The target is a bacterial cyclophilin-like domain-containing protein.

Target sequence: MIRWILAALSFMLATGLAACADDTPLPETETPVQPGNEGDNSDEESPMNRNIAIEINGTSFSATLTENEAARVFASMLPLTIQMSELNGNEKYYYLDNDLPTDSYRPGTIQTGDLMLYGSSCVVLFYETFSSGYNYTRLGRIDNPEGLADVVGTGAVTVRFAAQY

Starting minibinder: QKQRREEIIEELEQLLEQVMLMLYIMAKNYEELAEFFEENPELFDDEEFEEEMEEFLENMSEIIQHLKIMFKIVKKMIKALESQ

Predicted starting complex, target first:
């Protein structure tokens, strides 16, 4: 409780604070939304090609997309090459230009190879297994993530997502 | 000059990375704080304190929105320079 409140306050002070309160409207999309219904539209549509390749530093990982609207829109953007940034020694992240539809939930435990959307536009590739209290929309998962942590390395990394036939 | 344009692009890419980091951290901190208030309403029975915390959350949301705007602007600047 107090620890993360103090961290948030310190972070705001450390970021330069010139961000005086302004009449700017609240952002529409970064407020965590409680999950909607678990309605499953995937049963009513033709199967999409869920198989993708995630190519990193000369290594290609096979991954499977989730059957949801976020993953369908993400798949429509492929091929996608992005420079993903590092956080916490367990995830690479990148903010897309456009929002994806969301269906957020709390996984409780993140698994190595999980591909998630944080908020409505942040793609996250996890390369460690750890406990998490955050909410994500699932995009997919690397089928066999063995060696992923070594391949992505400790800093920023270029990642290519492409349909796999 | 092409060399000078490439140096500006590199600087903008570094700025973009910093904006994304701030955005990711701020959004996660906002989520944790907002959920904490939802889960512990009895800690904020003082009406004045509740109003102050609501204002704090609104200010965090505004900062997050401004960071999103900065992100989009910096990306447009990079794309414009790359297309020259």
């Amino acid at each position: 409780m107090i620890r993360w409140i103090l961290a948030a306050l310190s972070f705001m002070l450390a970021t330069g604070l010139a961000a005086c309160a302004d009449d700017t409207p609240l952002p529409e999309t970064e407020t965590p939304v409680q999950p909607g219904n678990e309605g499953d539209n995937s049963d009513e549509e033709s199967p999409m090609n869920r198989n993708i390749a995630i190519e990193i530093n000369g290594t290609s990982f096979s991954a499977t997309l989730t059957e949801n609207e976020a993953a369908r829109v993400f798949a429509s953007m492929l091929p996608l090459t992005i420079q993903m940034s590092e956080l916490n020694g367990n995830e690479k992240y990148y903010y897309l230009d456009n929002d994806l539809p969301t269906d957020s939930y709390r996984p409780g435990t993140i698994q190595t190879g999980d591909l998630m959307l944080y908020g409505s536009s942040c793609v996250v590739l996890f390369y460690e297994t750890f406990s998490s209290g955050y909410n994500y929309t699932r995009l997919g998962r690397i089928d066999n993530p063995e060696g992923l942590a070594d391949v992505v390395g400790t800093g920023a990394v270029t990642v290519r997502f492409a349909a796999q036939y | 000059q092409k060399q000078r344009r490439e140096e500006i692009i590199e600087e903008l890419e570094q700025l973009l990375e910093q904006v994304m980091l701030m955005l990711y951290i701020m959004a996660k901190n906002y989520e944790e704080l907002a959920e904490f208030f939802e889960e512990n309403p009895e800690l904020f029975d003082d009406e004045e304190f509740e109003e102050e915390m609501e204002e704090f959350l609104e200010n965090m949301s505004e900062i997050i929105q401004h960071l999103k705007i900065m992100f989009k602007i910096v990306k447009k600047m990079i794309k414009a320079l790359e297309s020259q």

All structures and binding outcomes here are computer predictions, not measurements.

Does it help or hurt to change the binder's Y to R at position 24, K to P at 28, L to F at 33 and K to Y at 75? In the starting design, our first baseline, Y24 nestles among target residues including L87, Y93, Y95 and Y118, while K28 and K75 form salt bridges with target E91 and D97. It hurts predicted binding badly. No reliable pose emerges, plausibly because the ring and both bridges disappear while proline disrupts the first helix.

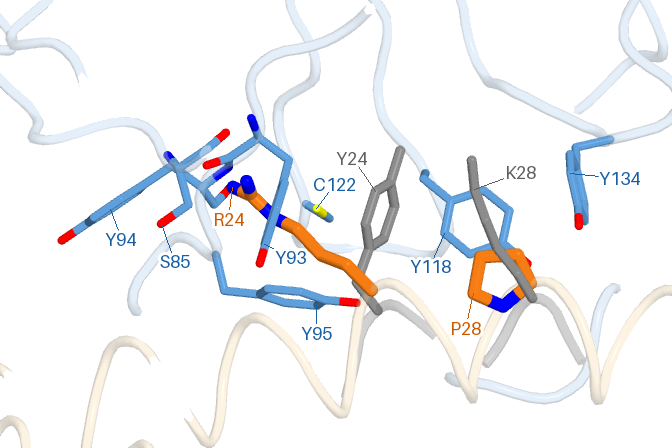
Y to R at 24 and K to P at 28, overlaid on the earlier pose, with old side chains gray, new ones orange and target residues, including Y93, Y95 and Y118, blue. Throughout, dashed lines are the polar contacts of just the one model drawn; only those that persist from model to model count as bonds in the text.

Can you substitute F to L at position 36, F to A at 49, E to Q at 52 and K to R at 75 without losing binding? F36 touches target M1 and W4; K75 engages target Y94 and D97. Yes, predicted binding improves, and this variant becomes the baseline. L36 makes no lasting contact, but R75 keeps both partners, rests against Y94 and hydrogen-bonds to the target's Y95 backbone. Arginine's broader charged group may help, though its effect is not isolated.

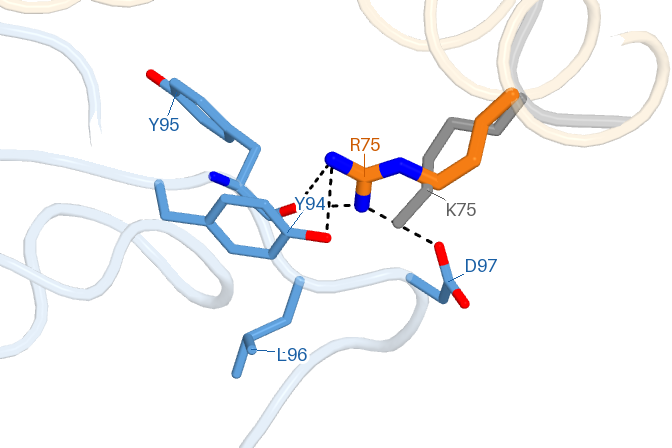
K to R at 75 beside target Y94, Y95 and D97.

How would L to Y at position 23, L to A at 36, L to M at 43 and F to H at 56 change engagement? Only L23 steadily touches the target, at Y95. Predicted engagement is about the same, so the baseline stays. Y23 still lies against that ring, suggesting room for a larger side chain, although binder Y24 and R75 lose some contacts.

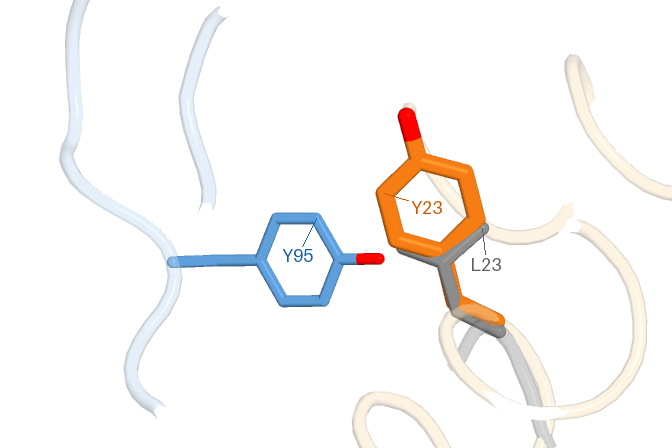
L to Y at 23 beside target Y95, overlaid on the new pose.

How would you rate E to N at position 31, E to R at 32, E to S at 35 and Q to V at 65? Together the glutamates hydrogen-bond to target Y118, Y134 and N135; Q65 grazes target P25. Predicted binding suffers greatly. The binder docks differently, with N31 reaching target Y118 and T24 and R32 only brushing Y134. Losing the bonds to the target's Y134–N135 loop probably matters.

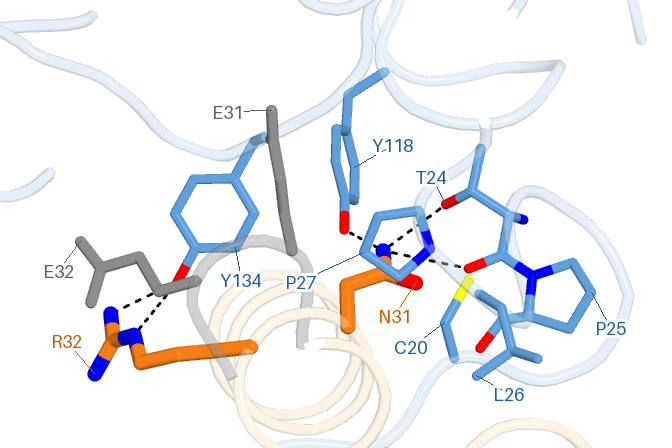
E to N at 31 and E to R at 32, with target T24, Y118 and Y134.

Could you safely order I to D at position 25, E to D at 31, L to Y at 33 and H to E at 66? Only E31 has steady target partners: Y118, Y134 and N135. No, predicted binding drops sharply. D31 just skims Y118, suggesting that aspartate has the charge but lacks the reach.

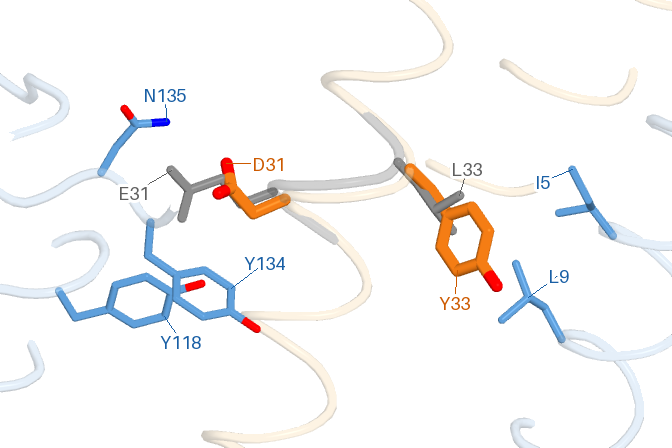
E to D at 31 and L to Y at 33, overlaid on the new pose, with target Y118, Y134 and N135.

What happens to engagement with K to A at position 28, L to F at 43, E to Q at 58 and E to D at 62? K28 contacts target E91, Y118, Y134 and Y136; E62 brushes target A21 and D22. Modelled engagement weakens greatly, with no dependable pose. The likeliest cause is alanine, which lacks lysine's charge and its long chain for lying against tyrosines.

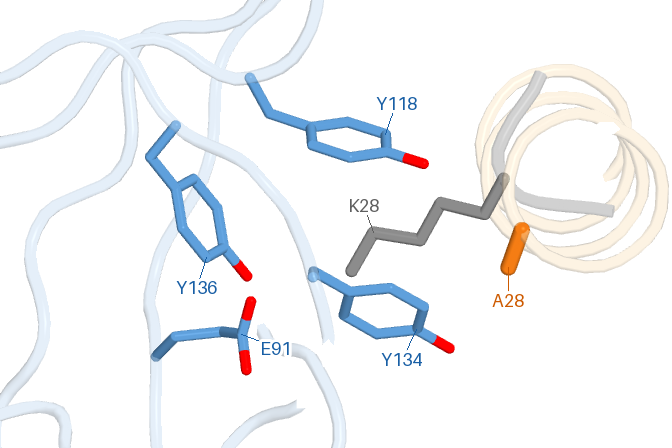
K to A at 28 among target E91, Y118, Y134 and Y136.

Is M to F at position 20, with N to W at 29, E to Q at 35 and L to M at 36, helpful, harmful or neutral? M20 touches target Y95, and E35 hydrogen-bonds to target N135. It is predicted to be harmful. F20 still meets Y95, while Q35 switches to target R106. The lost charge may matter, but the contacts give no clear explanation.

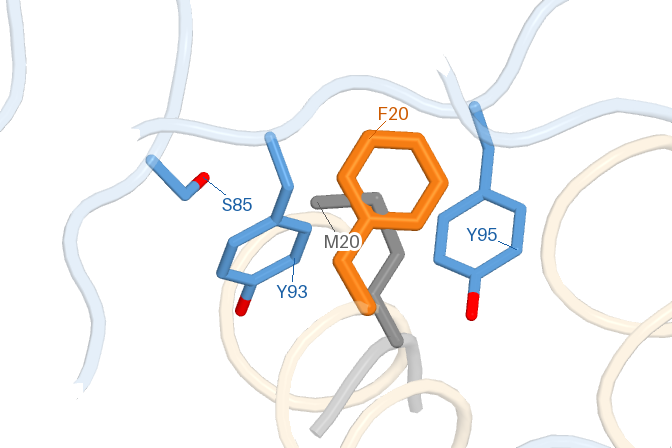
M to F at 20 near target S85, Y93 and Y95.

Can you count on keeping binding with Y to I at position 24, I to V at 25, E to M at 31 and S to A at 61? Y24 sits on the target's strands, and E31 bonds to target Y118 and N135. No, expected binding falls steeply, and no convincing pose forms. Isoleucine probably cannot replace the broad ring, nor methionine the hydrogen bonds.

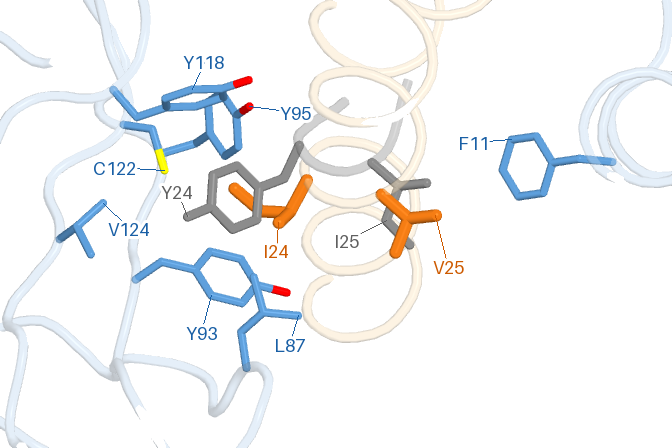
Y to I at 24 and I to V at 25, with target L87, Y93, Y95 and Y118.

How does engagement respond to L to F at position 23, K to L at 28, L to Q at 67 and F to Q at 71? L23 and F71 touch target Y95; K28 pairs with target E91. It weakens in the prediction. Both glutamines contact Y95, but F23 hardly does. L28 still rests on target Y118 and Y134 without lysine's polar bonds, suggesting that packing alone is insufficient there.

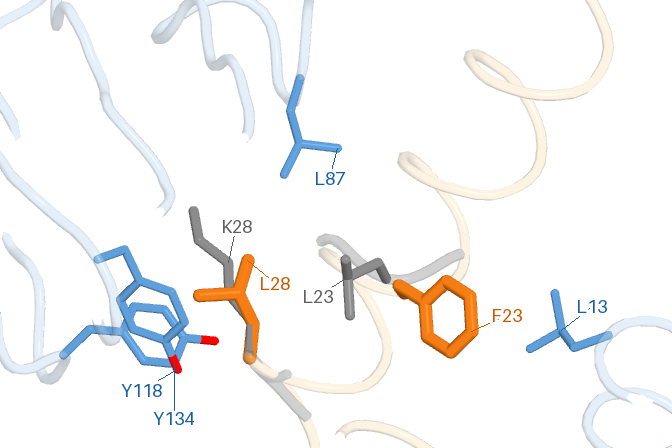
K to L at 28 and L to F at 23, overlaid on the new pose, with target L87, Y118 and Y134.

Do L to Y at position 23, L to A at 36, E to Q at 62 and R to Q at 75 help or hurt? L23 touches target Y95, E62 makes glancing contacts, and R75 holds target Y94, Y95 and D97. They hurt predicted binding. Q75 merely grazes Y95 and D97. Since the first two substitutions appeared in a neutral variant, suspicion falls on losing arginine's salt bridge and hydrogen bonds.

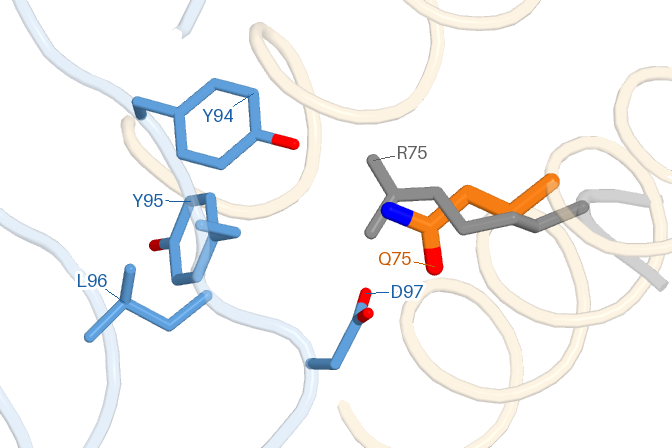
R to Q at 75 beside target Y94, Y95 and D97.

Would binding hold up with L to R at position 21, L to Q at 23, Y to R at 24 and M to F at 26? L21's backbone bonds to target Y93, L23 touches target Y95, and Y24 occupies the tyrosine-rich patch. No, computed binding is far poorer, with no trustworthy pose. Charged arginine probably suits that largely nonpolar patch badly.

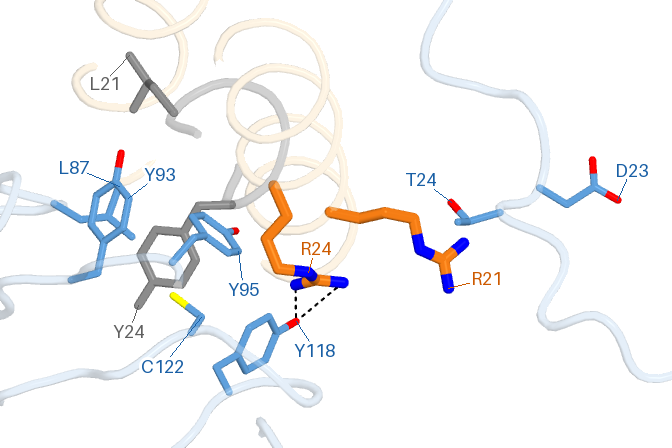
Y to R at 24 and L to R at 21, with target L87, Y93, Y95 and Y118.

How would E to K at position 17, L to I at 23, E to D at 31 and K to M at 72 affect engagement? On the target, E17 skims S85 and Y93, L23 meets Y95, E31 bonds to Y118 and N135, and K72 brushes D97. Predicted engagement is much weaker. D31 keeps a bond to Y118, but both it and binder E35 lose N135, again suggesting that length matters.

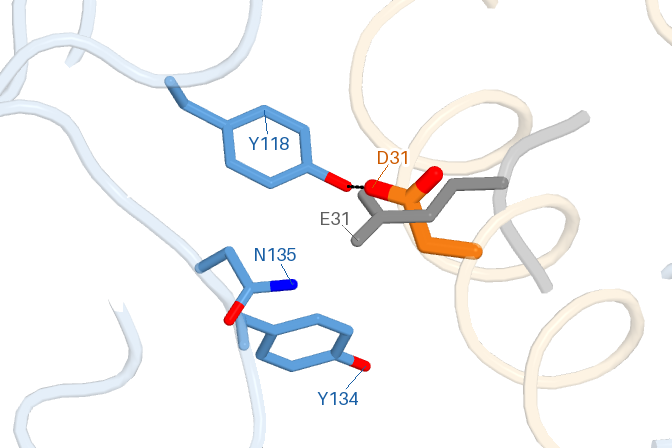
E to D at 31 near target Y118, Y134 and N135.

What is your rating of I to T at position 25, A to S at 27, L to A at 33 and E to D at 39? Only A27 has a steady contact, a backbone hydrogen bond to target Y118. The set helps predicted binding and becomes the baseline. S27 retains that bond, and T25 settles against target L87. Compact side chains may allow a better fit, though no single substitution can be credited.

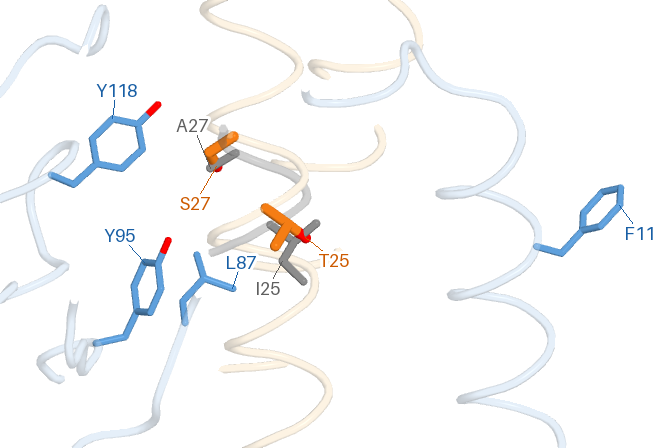
A to S at 27 and I to T at 25, with target L87, Y95 and Y118.

Can you order E to K at position 17, L to K at 23, F to Y at 56 and R to E at 75 without worry? E17 grazes target S85 and Y93, L23 touches target Y95, and R75 bonds to target Y94 and D97. No, predicted binding drops a long way. K23 still meets Y95, but E75 puts a negative charge near D97, probably turning attraction into repulsion.

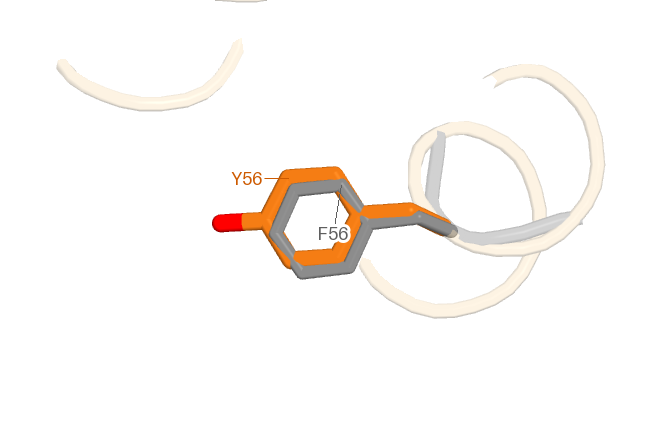
F to Y at 56, overlaid on the new pose, with no target residue close enough to draw.

What do E to M at position 11, L to V at 23, S to V at 27 and I to K at 63 do to engagement? L23 touches target Y95, and S27's backbone bonds to target Y118. Modelled engagement weakens greatly. V27 presses on Y118 without that bond, and binder K79 loses its salt bridge to target D97. Branched valine may crowd a spot that accepts alanine and serine, though the substitutions could also destabilize the helices.

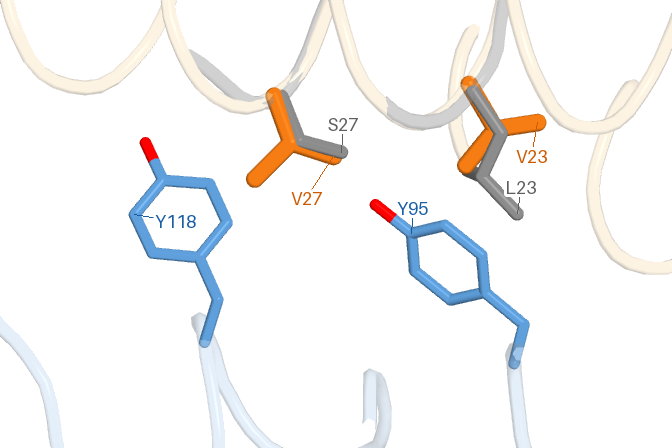
S to V at 27 and L to V at 23, overlaid on the new pose, with target Y95 and Y118.

The best design, predicted to bind far better than the start, carries L36, A49, Q52 and R75 together with T25, S27, A33 and D39.

Final sequence: QKQRREEIIEELEQLLEQVMLMLYTMSKNYEEAAELFEDNPELFDDEEAEEQMEEFLENMSEIIQHLKIMFKIVRKMIKALESQ

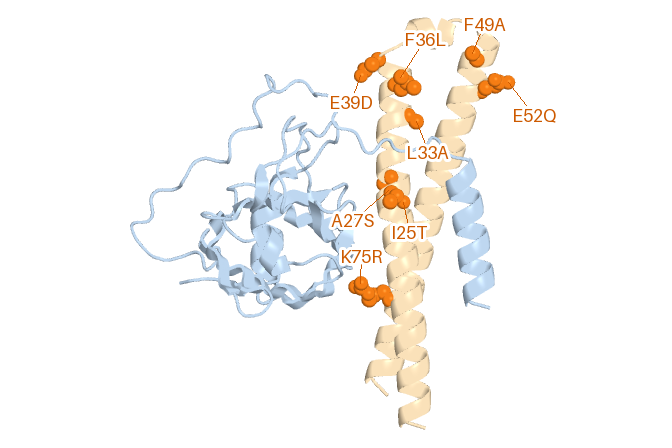
The final complex, with the target pale blue, the binder pale orange and side chains that differ from the start as orange spheres.

The predictions favor a first helix with tyrosine at 24, set into the target's tyrosine-rich strands, and lysine at 28, pairing with target E91. They favor glutamates at 31, 32 and 35 for the target's Y134–N135 loop and nearby R106, a small residue at 27, and perhaps threonine at 25 against target L87. Binder positions 20, 23 and 71 supply hydrophobic packing around target Y95, while the third helix's R75 and K79 offer positive charge to target D97.

Because substitutions come in groups, these preferences are inferences. They argue against removing the ring at 24, neutralizing 28, shortening 31, branching 27, or making 75 neutral or acidic.